Biochemist: The target is a cytosolic protein from Granulibacter bethesdensis: MHPFRTRPEMSTAPTLLHIISPEDWQNALKEGCYAPPGLEREGFIHLCTPEQLSFVLRLHYPDQDGLLLLSLSADDLSALLRWEVSEPDQPPFPHLYGALRTDHVLSIRPVTPQDRV

The starting design is a minibinder: QEITLKEFLKYEARMEELFEEAAEKGITKEEFIETIKKIFKDFDDEFVIHLVIIFYLLFKAYLKQQQ

Folding the sequences together gives this model.
């Protein structure tokens, strides 16, 4: 965050997360949006909250290194966002029913081992 | 620390030029990392660590696509 600039925003929006490969991120930047094959197949892109990140990594990415983590504003995505139960015994997960526009990405960082704890 | 999209895009074009040069010359991982550190020497150490990781991962993806 730049110390002298804040985003124009109505309120502090909840942060949502998306795990993406570097290859997919590079392609998304070229296209202006991210539309993985799962979007066509399932109708939505899987997102998660910060509290759900370790669960998603352990369940779906147990052996994958070199992943990136995108931070997104739930307010920016609200028109396409649905919260649905997709895992037993877990709170609903945010699903994005449409391609993810790259200009809706707030920030990027590597996925770290600490994210999996 | 996270890198804003604006910061990432600010450096992306420079990094693509570096990827092309690095791939042509066949520089090592260590040489690539040191180059990134020099470019961002005036930034906070935590910020630079994440930049190094991100751009190295993107460099590997770039190499894979150039097969």
């Amino acid at each position: 965050m730049h110390p002298f600039r804040t985003r124009p925003e109505m309120s502090t929006a909840p942060t949502l997360l998306h795990i993406i490969s570097p290859e997919d991120w590079q392609n998304a930047l070229k296209e202006g949006c991210y539309a993985p094959p799962g979007l066509e197949r399932e109708g939505f892109i899987h997102l998660c909250t910060p509290e759900q990140l370790s669960f998603v990594l352990r369940l779906h990415y147990p052996d994958q290194d070199g992943l990136l983590l995108l931070s997104l504003s739930a307010d920016d995505l609200s028109a396409l966002l649905r919260w649905e139960v997709s895992e037993p015994d877990q709170p609903p997960f945010p699903h994005l029913y449409g391609a993810l526009r790259t200009d809706h990405v707030l920030s990027i960082r590597p996925v770290t081992p600490q994210d999996r704890v | 620390q996270e890198i804003t999209l604006k910061e990432f895009l600010k450096y992306e074009a420079r990094m693509e030029e570096l990827f092309e040069e690095a791939a042509e010359k066949g520089i090592t991982k260590e040489e690539f990392i040191e180059t990134i550190k020099k470019i961002f020497k005036d930034f906070d150490d935590e910020f630079v660590i994440h930049l190094v990781i991100i751009f190295y991962l993107l460099f590997k993806a770039y190499l894979k696509q150039q097969q």

Structural biologist: Every structure and binding effect we discuss is computed, not measured.

Biochemist: With F8Q and K64H, is the binder predicted to hold on as well as before?

Structural biologist: No, far less well, and it has no reliable placement. The binder's F8, in helix 1, lies against target W25, L29 and I108, whereas K64 only grazes target E23. Polar glutamine probably suits that greasy patch poorly, though neither change is tested alone.

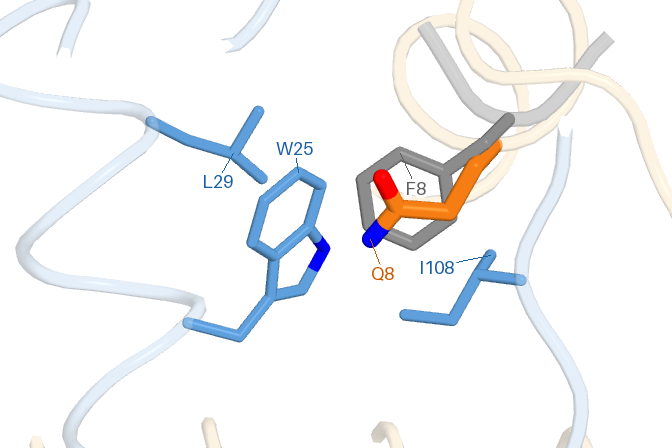
F8Q beside target W25, L29 and I108, with the old side chain gray, the new orange and target residues blue. The close-ups each come from a single predicted structure, whose polar contacts are dashed; some don't hold up in repeat predictions, and the text doesn't count them.

Biochemist: Do E2H and Y62I make the modelled binder less sticky?

Structural biologist: No, about equally sticky. In the opening loop, histidine gives up E2's salt bridge to target R109 but keeps the hydrogen bonds to S71 and S107, so the charge seems dispensable. The binder's Y62 only brushes target Q26, and isoleucine makes no lasting contact.

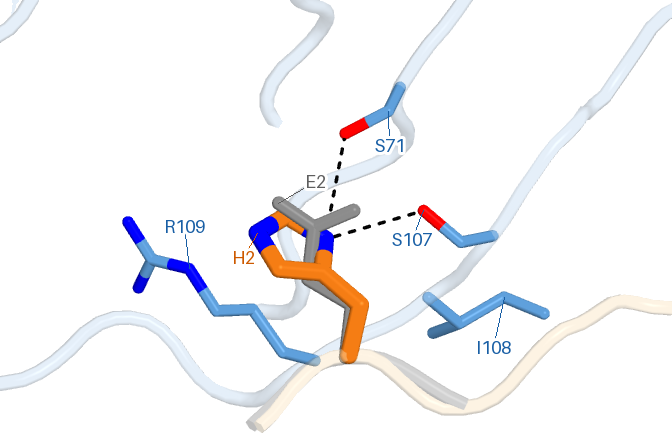
E2H with target S71, S107 and R109.

Biochemist: Does predicted binding survive I3L and E20K intact?

Structural biologist: Yes, and it improves, making this the best design so far, so both changes carry forward. Leucine keeps the loop's backbone hydrogen bond to target I108 and adds nonpolar contact with it. That may explain the gain, since binder position 20 stays off the target.

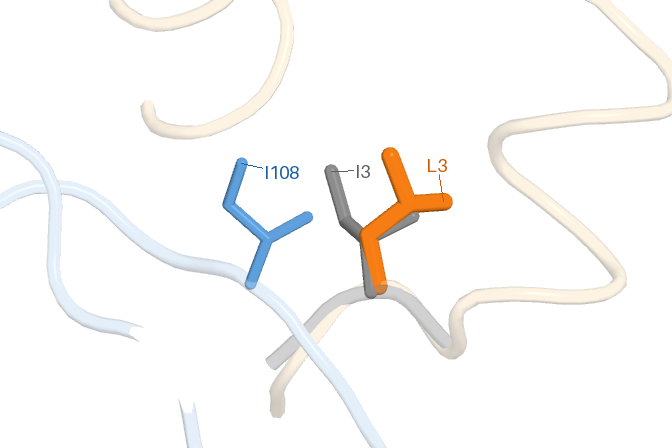
I3L beside target I108.

Biochemist: Gain, loss or no change from F8M, F19L and I53A?

Structural biologist: A large predicted loss, with no dependable binding position. The binder gives up F8's ring against target W25 and L29, and I53's bulk, in helix 3, against target P110. Either could matter, while F19 only skims target Q26.

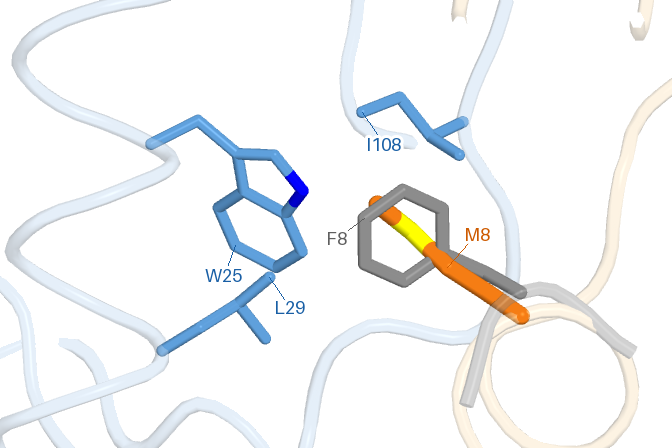
F8M with target W25, L29 and I108.

Biochemist: If we make L5A, F8H and F19Y, do we lose predicted affinity?

Structural biologist: Yes, sharply, and the placement becomes uncertain. The binder's L5 rests against target W25, D103 and V105, its backbone hydrogen-bonded to L106. Shrinking it while making F8 more polar plausibly strips too much hydrophobic surface from helix 1.

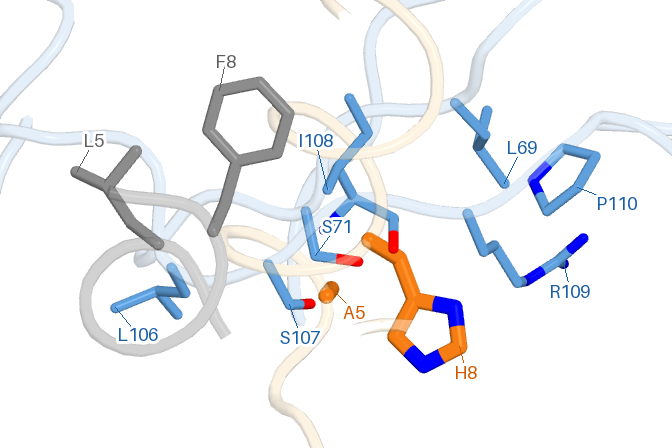
L5A and F8H laid onto the earlier pose, near target L106, I108 and P110.

Biochemist: Do T4N, F19L and L57E weaken the modelled interaction?

Structural biologist: Yes, greatly, leaving no trustworthy arrangement. The binder's T4 and F19 are marginal contacts, but L57 sits against target P22 and G66. I suspect glutamate, since those residues offer no countercharge.

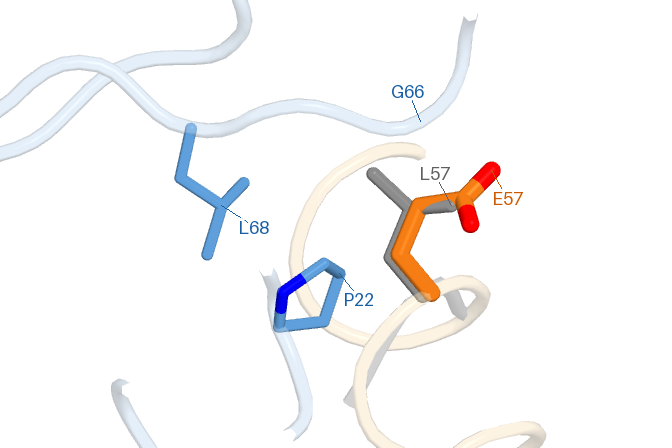
L57E with target P22, G66 and L68.

Biochemist: With L5V, F8H and A61V, is the predicted hold as good as in the best design so far?

Structural biologist: Yes, about as good, though we keep the earlier design. The binder's V5 still meets target W25 and V105, H8 keeps L29, and V61 keeps P22 and E23. Binder Q65 gains a hydrogen bond to target Q26. So position 8 can accept histidine, perhaps because it remains a flat ring.

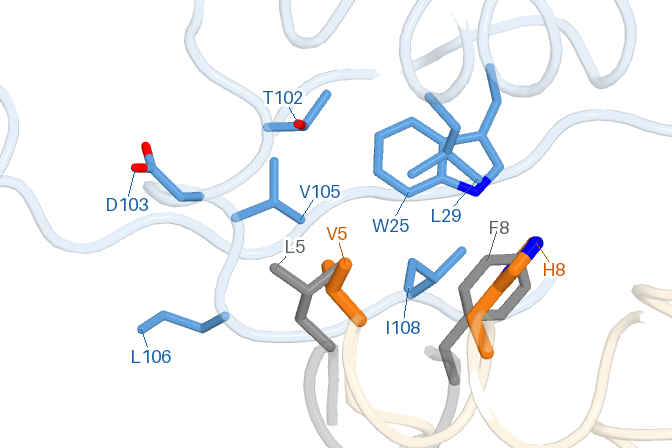
L5V and F8H with target W25, L29 and V105.

Biochemist: Do E2D and L58Q make the binder less sticky in the prediction?

Structural biologist: Yes, much less. Aspartate keeps the salt bridge to target R109 but loses S71. Glutamine hydrogen-bonds to target P22's backbone, while the binder's L5 loses target D103, V105 and L106. The new polar contact apparently cannot offset that loosening.

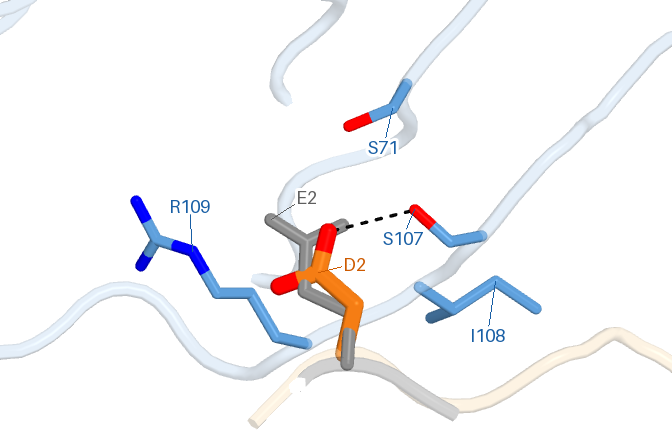
E2D with target S71, S107 and R109.

Biochemist: Does computed binding survive L3F, L58Y and K64N?

Structural biologist: Yes, essentially intact, without displacing the best design so far. The binder's F3 keeps only the backbone bond to target I108, Y58 lies against target P22 and Q26, and N64 loses lysine's salt bridge to target E23. New contacts, including binder F47 with target P110, may compensate.

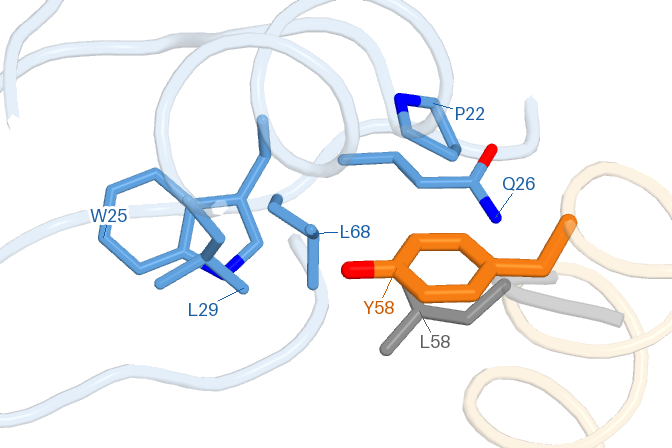
L58Y with target P22 and Q26.

Biochemist: M15A and Q65K: gain, loss or no change?

Structural biologist: A large predicted loss, which the contacts don't explain. Binder position 15 stays off the target, and lysine loses only Q65's glancing contacts with target E23, Q26 and K30. Alanine might undermine the binder's own fold.

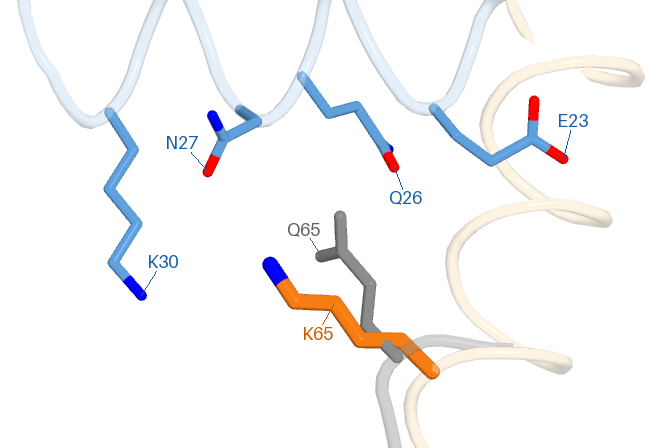
Q65K near target E23, Q26 and K30.

Biochemist: Do F47L and I54S cost us predicted affinity?

Structural biologist: Yes, it falls. In helix 3, L47 reaches target P110, while serine trades I54's contacts with target I108, R109 and P110 for a hydrogen bond to G66's backbone. The binder's L5 also loosens. Here the exchange seems not to repay the lost hydrophobic contact.

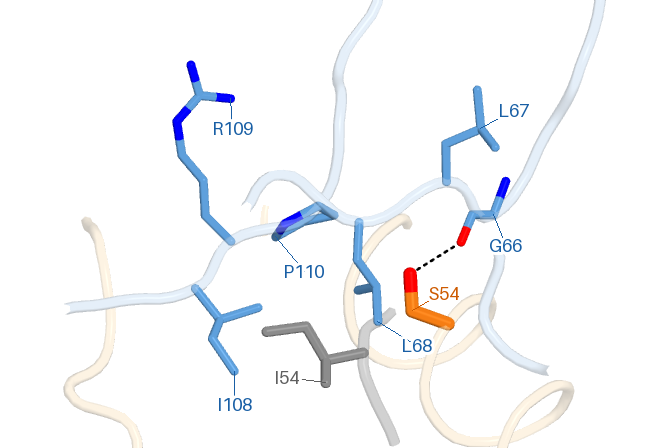
I54S with target G66, I108 and P110.

Biochemist: Do E2Y, L5F and I53F weaken the predicted interaction?

Structural biologist: Yes, severely, and no convincing complex emerges. Larger rings replace binder residues that meet target S107 and R109 (E2), W25 and V105 (L5), and P110 (I53). Crowding is plausible, but I can't single out one change.

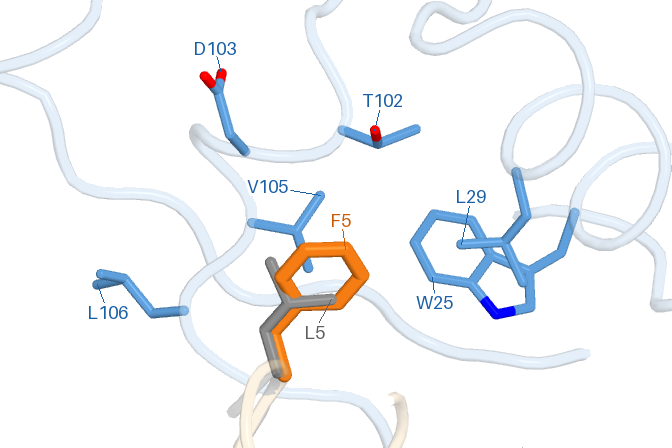
L5F with target W25, D103 and V105.

Biochemist: With F19S, I54L and Q65D, does the modelled binder still hold on as well?

Structural biologist: Yes, about as well, so the best design so far stands. The binder's L54 keeps target P110 and swaps I108 and R109 for L68, apparently a fair hydrophobic trade. S19 is clear of the target, and D65 merely brushes target K30.

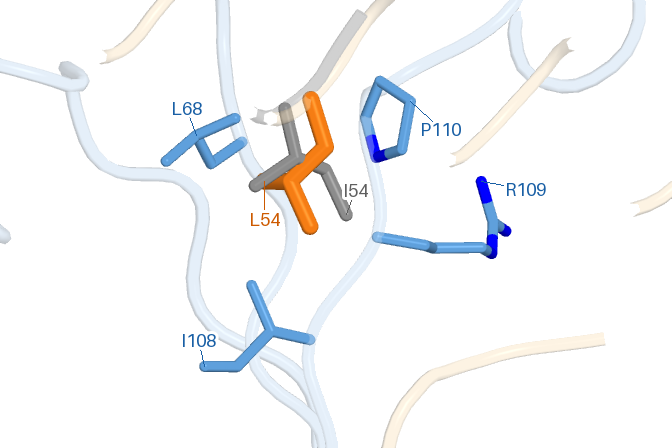
I54L with target L68, I108 and P110.

Biochemist: Do L3V, F19P and H50N reduce predicted stickiness?

Structural biologist: Yes, greatly. The binder's V3 keeps the backbone bond to target I108 but loses the side-chain contact, while N50, like histidine, meets target P110. Those differences look modest, so proline disrupting helix 1 is a reasonable suspect.

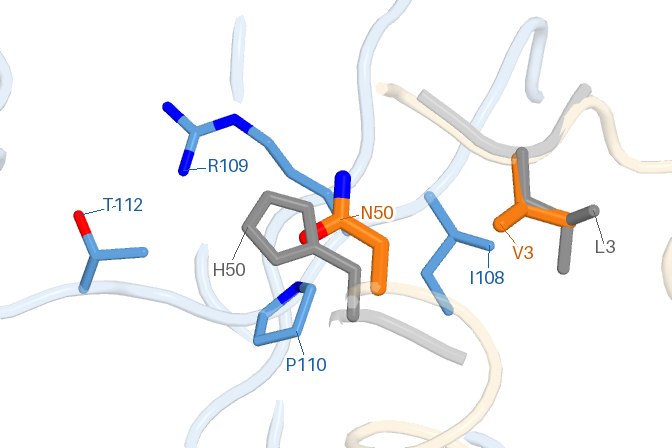
L3V and H50N with target I108 and P110.

Biochemist: Does modelled binding come through Q1D and A61V intact?

Structural biologist: No, it weakens. The binder's D1 only grazes target R109, V61 loses alanine's contacts with target P22 and E23, and L5 slips from target D103 and V105. Valine kept its contacts alongside L5V and F8H, so bulk alone is an unlikely explanation.

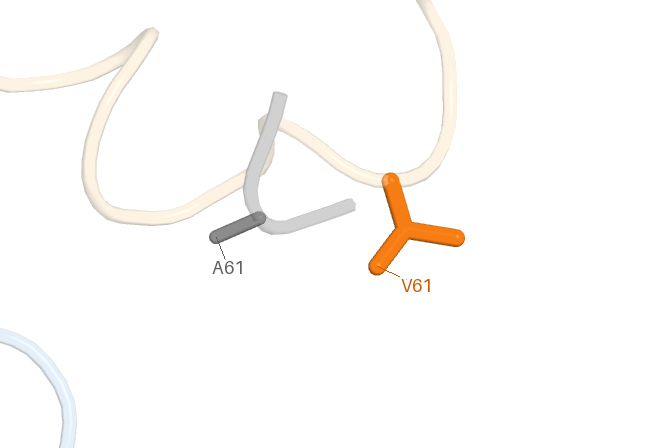
A61V with the old binder laid onto the new pose and no target residue close enough to draw.

Biochemist: What about E2K, L3I and L5Y: gain, loss or no change?

Structural biologist: A large predicted loss. The binder's I3 keeps target I108, and Y5 even adds target L29 and a hydrogen bond to T102. However, K2 loses target R109 and the hydrogen bond to S107. Repulsion between lysine and arginine may contribute.

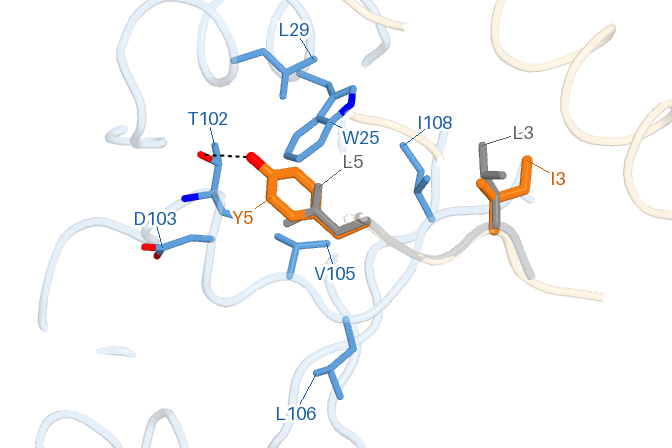
L5Y and L3I with target W25, T102 and I108.

Biochemist: If we make L5W, F19V and L57I, does computed affinity drop?

Structural biologist: Yes, steeply, with no credible placement. Tryptophan may be too large for L5's spot beside target W25 and V105. Valine and isoleucine also favor helices less than the residues they replace, and the binder's L57 normally meets target P22 and G66.

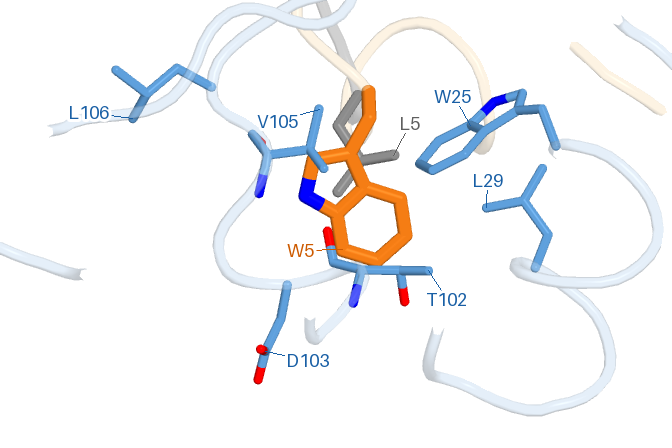
L5W with target W25, D103 and V105.

Biochemist: Do L51M, I54S and Q65K weaken the predicted interaction?

Structural biologist: No, it tightens, and all three are kept. The binder shifts: M51 reaches target L68 and P110, where leucine made no lasting contact, and S54 nestles against target P22 and G66, hydrogen-bonding to G66's backbone. Binder L9, E46 and F47 gain contacts, although E2 loses its salt bridge and K65 sits near the like-charged target K30. I54S and Q65K each appeared in weaker designs, so methionine may make the difference by replacing I54's hydrophobic contact, but it is never tested alone.

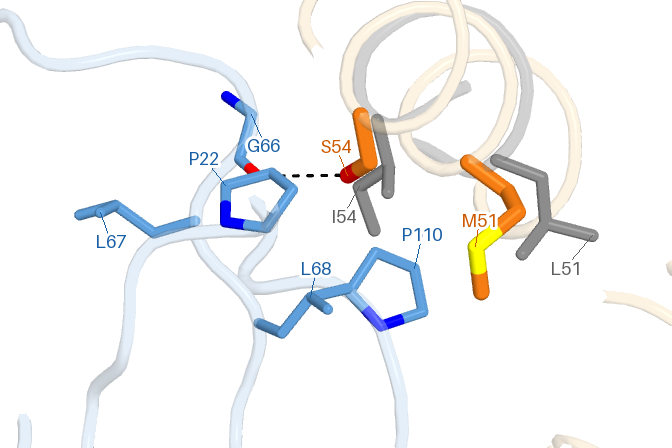
I54S and L51M near target G66, L68 and P110, with the old binder laid onto the new pose.

Biochemist: Which design is best overall?

Structural biologist: That one, carrying I3L, E20K, L51M, I54S and Q65K. It has a confidently modelled interface and is predicted to bind far better than the start: QELTLKEFLKYEARMEELFKEAAEKGITKEEFIETIKKIFKDFDDEFVIHMVISFYLLFKAYLKKQQ

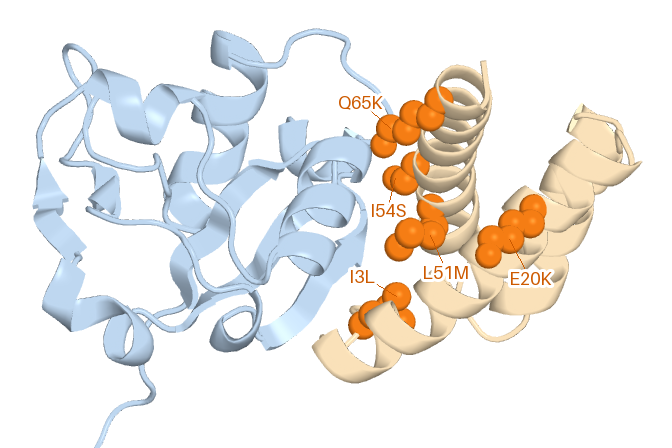
The final complex, target pale blue and binder pale orange, with side chains that differ from the start as orange spheres.

Biochemist: What does this target want from a binder?

Structural biologist: The predictions favor a largely hydrophobic interface with a few hydrogen bonds. The binder's opening loop supplies E2, bonded to target S107, and L3, paired backbone to backbone with I108. Helix 1 covers target W25 and L29 with L5, F8 and L9, favoring a medium aliphatic residue at 5 and a ring at 8. In helix 3, F47, H50 and M51 gather around target P110, I53 meets D65 and G66, and leucine or tyrosine at 58 covers P22 and Q26. Position 54 takes isoleucine or leucine, or serine when accompanied by M51 and K65.

Since changes always come in groups, the warnings are inferences. The predictions disfavor alanine or aromatics at binder position 5, glutamine or methionine at 8, lysine at 2, glutamate at 57, glutamine at 58 and proline within helix 1.